Designing a minibinder against Regulation of enolase protein 1

The binder covers a surface of loops and a few strand residues, where aromatic side chains mingle with acidic ones. This surface belongs to Regulation of enolase protein 1 from Microbacterium, a member of the concanavalin A-like superfamily.

Target sequence: MIAWKDGTWTHAPETASHRDGTLTVTAKEGSDAWLRTAYGFVHDSAHALLAPLSVGEAMEVTFRAPWDGQFDQAGIFVQIDDERWVKTGVEFADDHLGLGAVVTDRFSDWSVGHVDHWRELPITMRVSRWPDALIVRARAGEEDWRLVRVAPFDGSATASAGPFLAAPTRAGLQVEFLRWERSAADTALH

Starting binder, 66 residues: GELKELAEYLKKNFKSISREELEEILEKFGTPENMERLQEDYPSAFYALMYAIDKKLGLEMVYKYN

Modelled complex:
């Protein structure tokens, strides 16, 4: 378990409170993370609570939210610097919950697929840091792990990771982060 | 001012804005300076505008500015 107090926010959320092991966070209206791709826009305001992540380690975050606002997001953010990061988790858009990753090296690369039945379940994101890659897995409830993304990721860089949320179009998104853990990285893709 | 009024309009109407109305907004307010101010001061309205651009113009917008 990683203590919530041991993380550092990239951008302070509207509110954050801890009770009985749960961190409840309210996002600021207009928050997001995206670099350039498609229309050239830059967003650098997503709320991520970061702690170090070394090669050979994995990090898990379990969370839930009502998923009722356009572009509501939560998951794990993995950061080297302002231009190199991975944002992975779920996003609610156009009445669908999508699971995916945005992999950024000066330009954002986005993949997403629908997971509508996860909307009513606690969701767990897991990232494993390899010498040259970040391995992203996810599950909801008691389901088996899904491999979501294998992304290039510089193993020589100092990196941090942790729970994130963003609310691009509305106020009042509240996410409950239920668990934050560090463990050994996954040892295989299959 | 005018930018605040635009921001409130966008937040309320972005899903229903017509292509013609969007084009008028861009002609009147689409300067880099205004877009930077909108994003900085009214980020959710900026996002609403970007959604409208995607829905009504899409790739056409990309070609216009290359």
């Amino acid at each position: 378990m990683i203590a919530w107090k041991d993380g550092t926010w990239t951008h302070a959320p509207e509110t954050a409170s801890h009770r009985d092991g749960t961190l409840t966070v309210t996002a600021k209206e207009g928050s997001d993370a995206w670099l350039r791709t498609a229309y050239g826009f830059v967003h650098d305001s997503a709320h991520a609570l970061l702690a170090p992540l070394s090669v050979g380690e994995a990090m898990e975050v379990t969370f839930r939210a009502p998923w009722d606002g356009q572009f509501d997001q939560a998951g794990i953010f993995v950061q080297i610097d302002d231009e190199r990061w991975v944002k992975t988790g779920v996003e609610f858009a156009d009445d669908h919950l999508g699971l995916g990753a945005v992999v950024t090296d000066r330009f954002s690369d986005w993949s997403v697929g629908h997971v509508d039945h996860w909307r009513e379940l606690p969701i767990t994101m897991r990232v494993s840091r390899w010498p040259d890659a970040l391995i992203v897995r996810a599950r909801a409830g008691e389901e088996d792990w899904r491999l979501v993304r294998v992304a290039p990721f510089d193993g020589s860089a100092t990196a941090s990771a942790g729970p994130f949320l963003a609310a691009p179009t509305r106020a009042g998104l509240q996410v409950e982060f239920l668990r934050w853990e560090r463990s050994a990285a996954d040892t295989a893709l299959h | 001012g005018e930018l605040k009024e635009l921001a409130e309009y966008l937040k309320k109407n972005f899903k229903s804005i017509s292509r013609e109305e969007l084009e008028e907004i861009l002609e009147k307010f689409g300067t880099p300076e205004n877009m930077e101010r909108l994003q900085e001061d009214y980020p959710s309205a900026f996002y609403a505008l970007m959604y409208a651009i995607d829905k009504k113009l899409g790739l056409e917008m990309v070609y216009k500015y290359n």

All structures and binding outcomes here are computed, not measured. The binder makes contact mainly through helix 4. Each trial mutates the template, meaning the best design so far, and only an improvement is carried forward.

1. Does L59→I strengthen, weaken or preserve binding? Prediction: Preserves it. In helix 5, leucine only grazes target Y39, whereas isoleucine rests against target A38 and Y39. The closer fit brings no evident benefit, so the starting design remains the template.

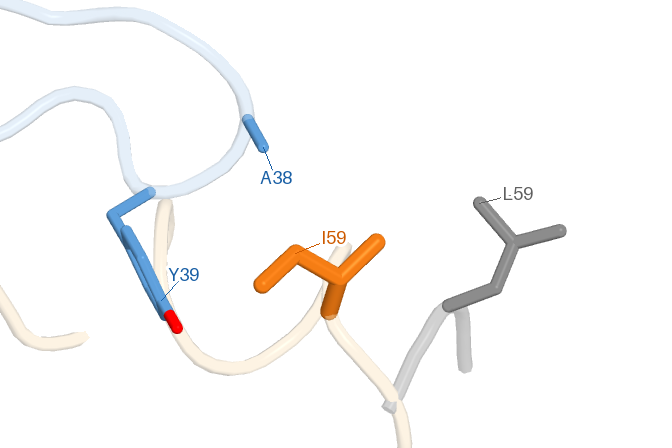
L59→I beside target A38 and Y39, with the old binder laid onto the new pose, the old side chain gray, the new one orange and target residues blue. Dashes in these pictures mark polar contacts in a single prediction; a bond that most other predictions lack is treated as absent in the text.

2. What is the net effect of S44→R/Y47→V? Prediction: A large loss in binding. In helix 4, S44 hydrogen-bonds to target E29, while Y47 bonds to target D32 and lies against H43, F71, P168 and T169. The variant has no reliable placement. Arginine may crowd its site, or valine may be too short to replace the ring.

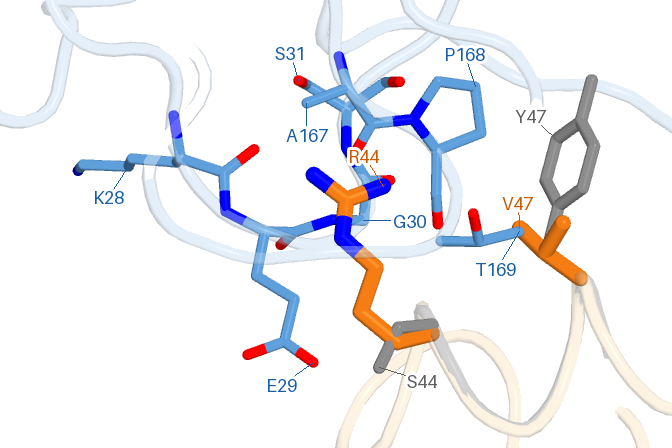
S44→R/Y47→V laid onto the earlier design's pose, near target E29, P168 and T169.

3. How does K11→L/D54→E compare with the template? Prediction: It probably matches it. Helix 1 gives up its salt bridge to target E29, while glutamate in helix 4 keeps aspartate's hydrogen bond to target Y39. Binder Y63 gains a bond to the target A38 backbone, and binder M50 and V62 lose their packing. These shifts may offset one another.

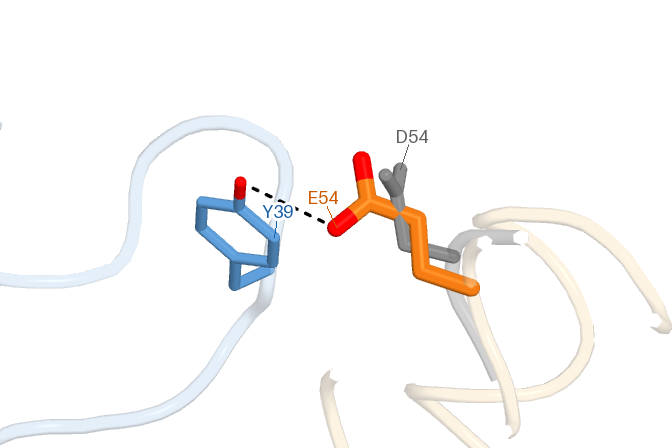
D54→E beside target Y39.

4. Is P43→V/F46→Q a stronger or weaker binder than the template? Prediction: Neither, about on par. In helix 4, valine sits against target G30 as proline does, but glutamine loses most of phenylalanine's contact with target F41 and H43. That aromatic packing seems dispensable in this pairing.

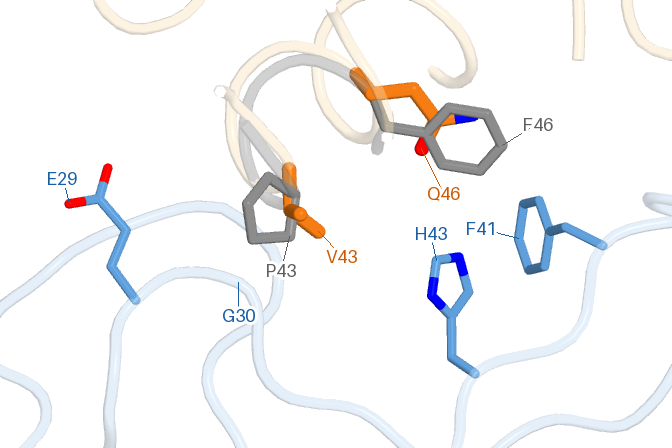
P43→V/F46→Q near target G30, F41 and H43.

5. Does D54→L/G58→E improve or worsen binding? Prediction: Worsens it greatly. Leucine cannot make aspartate's hydrogen bond to target Y39, and glutamate adds bulk and charge at a binder loop glycine that skims the same ring. No dependable complex emerges, and either mutation could be responsible.

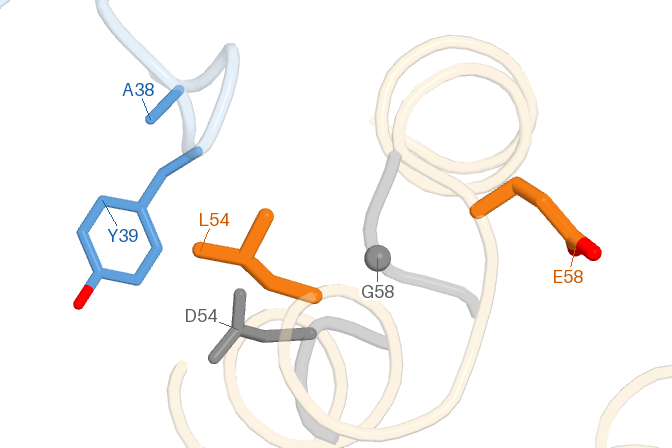
D54→L/G58→E near target A38 and Y39.

6. Does M50→D/K55→R leave binding better or worse? Prediction: Much worse. In helix 4, M50 lies against target F41 and K55 just reaches target D94. The variant's contacts are uncertain. Since arginine keeps the positive charge, the likelier cause is placing aspartate against a nonpolar ring.

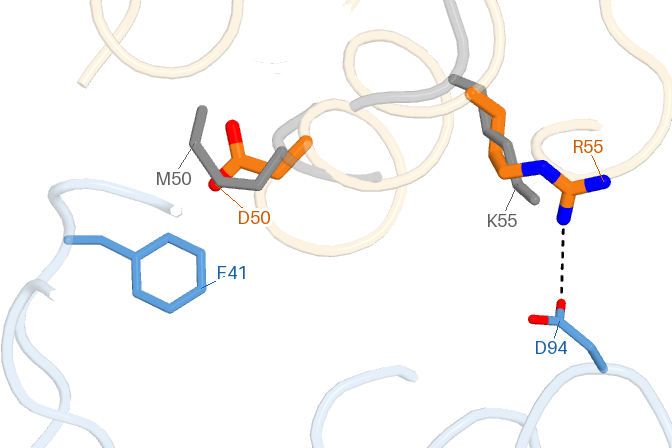
M50→D/K55→R near target F41 and D94.

7. Is binding strengthened, weakened or preserved by Y51→F? Prediction: Weakened. This helix 4 tyrosine leans on target F71 and hydrogen-bonds to target D94. Phenylalanine lacks only the hydroxyl, yet the binder's placement becomes uncertain, suggesting that the bond helps anchor it.

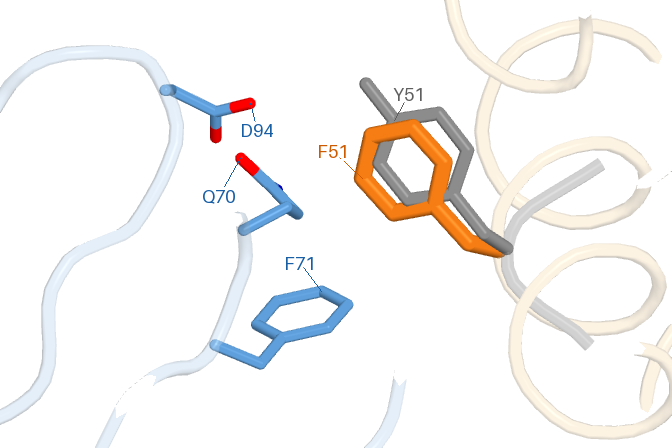
Y51→F near target Q70, F71 and D94.

8. What net effect does Y47→E/L59→F have? Prediction: A loss in binding. Glutamate replaces the binder's broadly packed ring with a negative charge near target D32, and phenylalanine adds bulk near target Y39. Charge repulsion is plausible, but there is no trustworthy pose to confirm it.

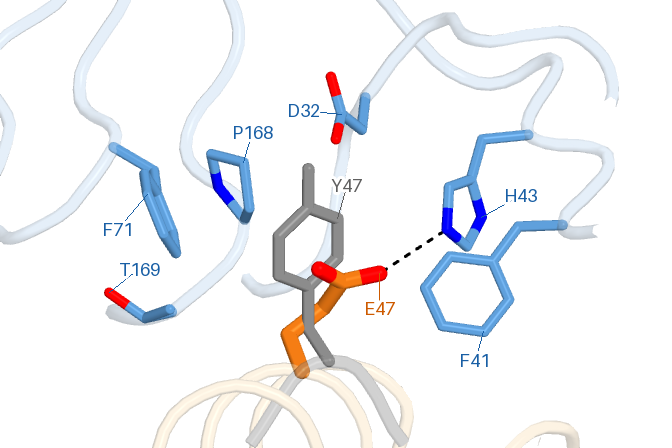
Y47→E among target D32, H43, F71 and P168.

9. How does Y47→M fare against the template? Prediction: It probably outperforms it by a wide margin. Methionine gives up the hydrogen bond to target D32 and packs only against target H43 and P168, while binder K55 gains a salt bridge to target D94. A slimmer, flexible side chain may let helix 4 settle more favorably. This variant becomes the template.

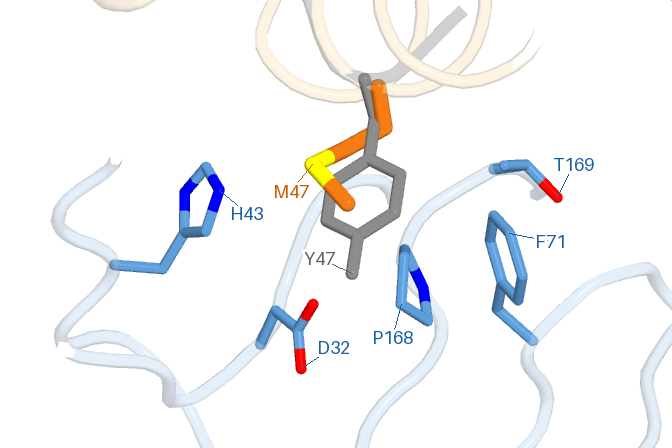
Y47→M among target D32, H43, F71 and P168.

10. Does K55→F make a stronger or weaker binder? Prediction: Far weaker. Phenylalanine cannot form the new salt bridge from helix 4 to target D94, and no convincing complex results. A nonpolar ring is probably a poor partner for this acidic spot.

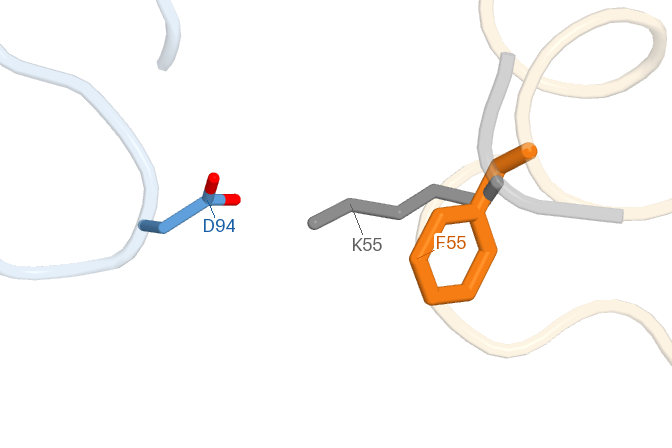
K55→F beside target D94.

11. Is binding improved or worsened by M47→L/D54→Y? Prediction: Greatly worsened. Branched leucine may not fit against target H43 and P168 as methionine does, and tyrosine may crowd target Y39, aspartate's bonding partner. The variant's placement is unresolved, and the two effects cannot be separated.

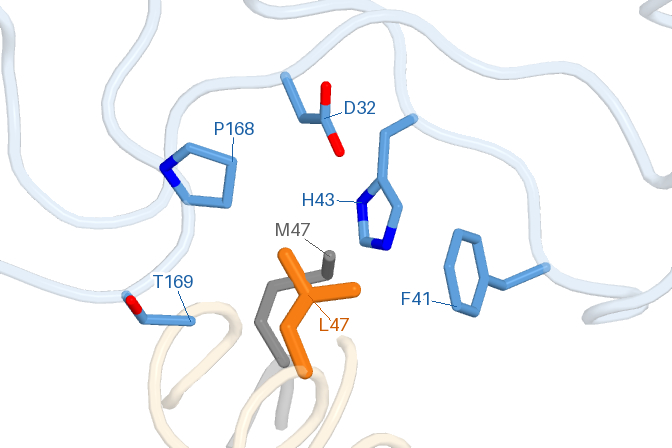
M47→L near target H43 and P168.

12. Is binding better or worse with F46→W/K55→H? Prediction: Worse. Tryptophan keeps the packing against target F41 and H43, but histidine drops the salt bridge to target D94. Binder Q39 and D54 also lose hydrogen bonds. New contacts, including a salt bridge from binder K15 to target D95, apparently fail to compensate.

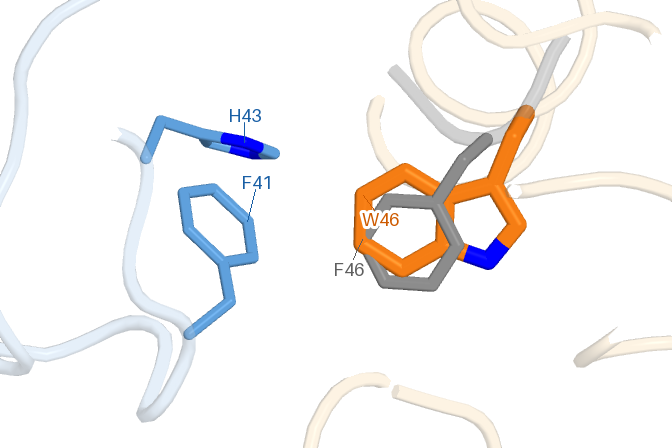
F46→W beside target F41 and H43.

13. Does Y51→A/D54→L strengthen, weaken or preserve binding? Prediction: Weakens it sharply. The mutations remove the groups that hydrogen-bond to target D94 and Y39, along with the ring that covers target Q70 and F71. The new contacts are uncertain, but trial 7 suggests that losing the tyrosine is part of the cost.

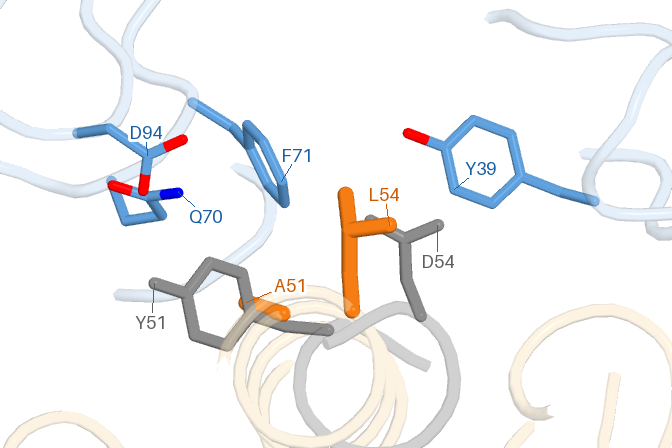
Y51→A/D54→L near target Y39, Q70, F71 and D94.

14. What is the net result of P43→G/S44→V? Prediction: A large loss in binding. Binder P43 rests on target G30, and binder S44 bonds to target E29. The variant finds no reliable pose. Glycine may loosen the start of helix 4, and valine has no hydroxyl for that bond.

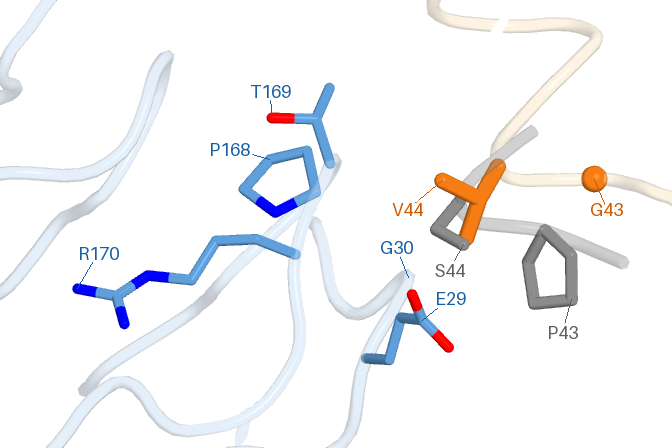
P43→G/S44→V near target E29, G30 and T169.

15. How does K15→I/M47→Y compare with the template? Prediction: It probably falls far short. Tyrosine regains its bond to target D32 and its broad packing, while isoleucine in a binder loop loses most of lysine's contact with target Q70. Binder Q39 also loses its bonds to target V42 and H43. The result agrees with trial 9 in favoring methionine, though K15→I may contribute.

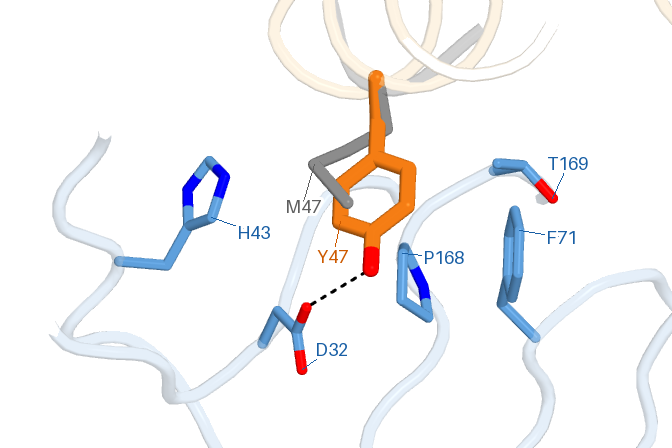
M47→Y among target D32, H43, F71 and P168.

16. Is F46→W/M50→Y stronger or weaker than the template? Prediction: Weaker. Tyrosine takes over methionine's contact with target F41, but tryptophan only brushes target F41 and H43, where phenylalanine packs. Binder Q39 and D54 lose hydrogen bonds as binder L59 and N66 engage target Y39. The larger rings may shift helix 4.

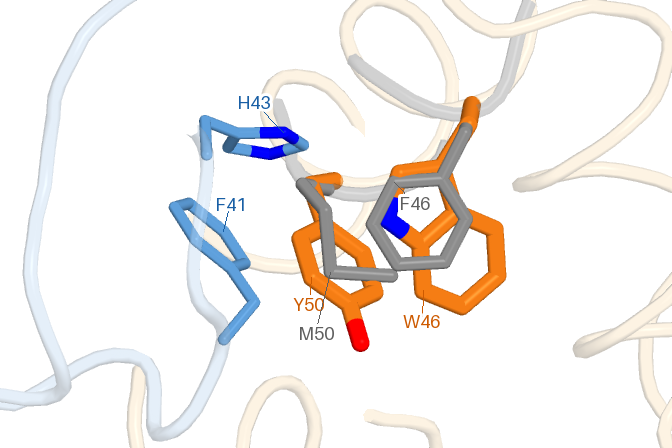
F46→W/M50→Y beside target F41 and H43.

17. Does L59→I/Y63→R improve or worsen binding? Prediction: Improves it. In helix 5, isoleucine packs against target A38 and Y39, and arginine bonds to the target A38 backbone, where tyrosine has no lasting contact. Binder N66 engages target Y39 and F41, and binder F14 meets target T169, although binder Q39 and D54 lose hydrogen bonds. L59→I alone is neutral on the starting design, so the gain may depend on arginine or the combination. Both mutations join the template.

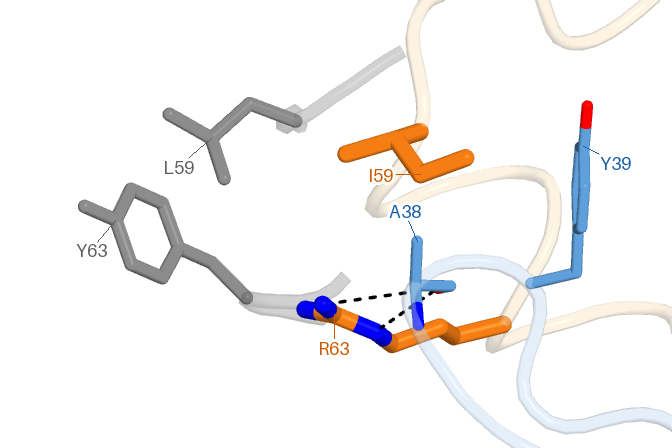
L59→I/Y63→R beside target A38 and Y39.

18. Does P43→R/R63→W leave binding better or worse? Prediction: Worse. The new arginine keeps proline's contact with target G30 and adds a hydrogen bond to target H43, while tryptophan retains the bond to the target A38 backbone. Binder N66 comes away from target F41, but the contacts do not clearly explain the decline.

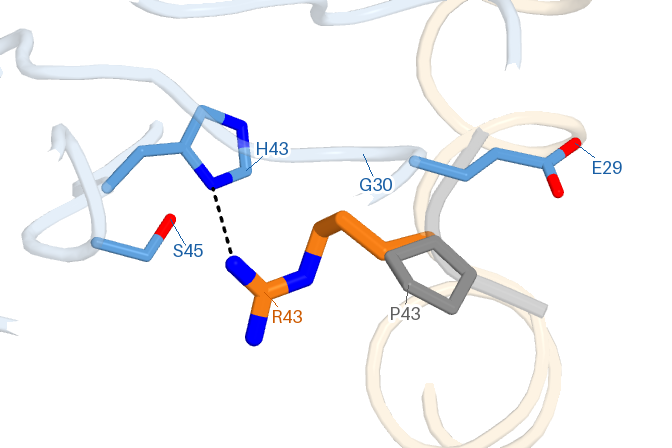
P43→R near target E29, G30 and H43.

The best design overall comes from trial 17. It carries Y47→M/L59→I/Y63→R and is predicted to bind far better than the start, with a confidently modelled interface.

Final binder: GELKELAEYLKKNFKSISREELEEILEKFGTPENMERLQEDYPSAFMALMYAIDKKLGIEMVRKYN

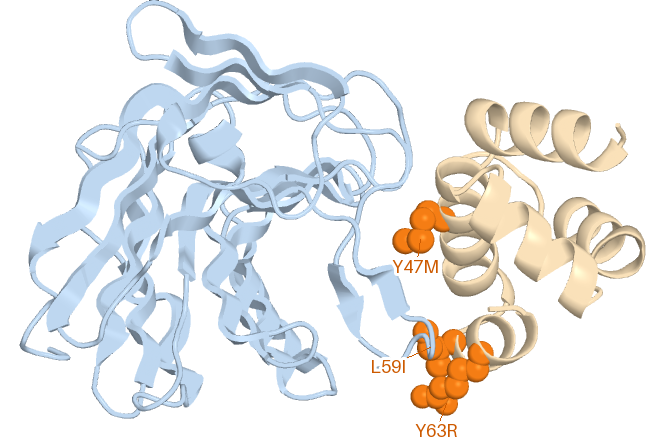
The final complex, with the target pale blue, the binder pale orange and the side chains of Y47→M/L59→I/Y63→R as orange spheres.

The predictions favor an interface centered on binder helix 4, with flexible, nonpolar methionine at 47 against target H43 and P168, and tyrosine at 51 to cover target F71 and bond to D94. They also favor lysine at binder position 55, although its salt bridge to target D94 is not evident in the final model. Paired mutations suggest, less firmly, a small hydrogen-bonding residue at 44 for target E29 and an uncharged one at 50 for target F41. In helix 5, they favor isoleucine at 59 together with arginine at 63, facing the target loop that holds A38 and Y39.

The clearest things to avoid in the binder are removing the hydroxyl at 51 and putting phenylalanine at 55. Acidic residues at 47 or 50, valine or leucine at 47, tryptophan at 46, and leucine or tyrosine at 54 are also suspect, though each appears only alongside another mutation. At position 47, a side chain's fit seems to matter more to predicted binding than how much of the target it touches.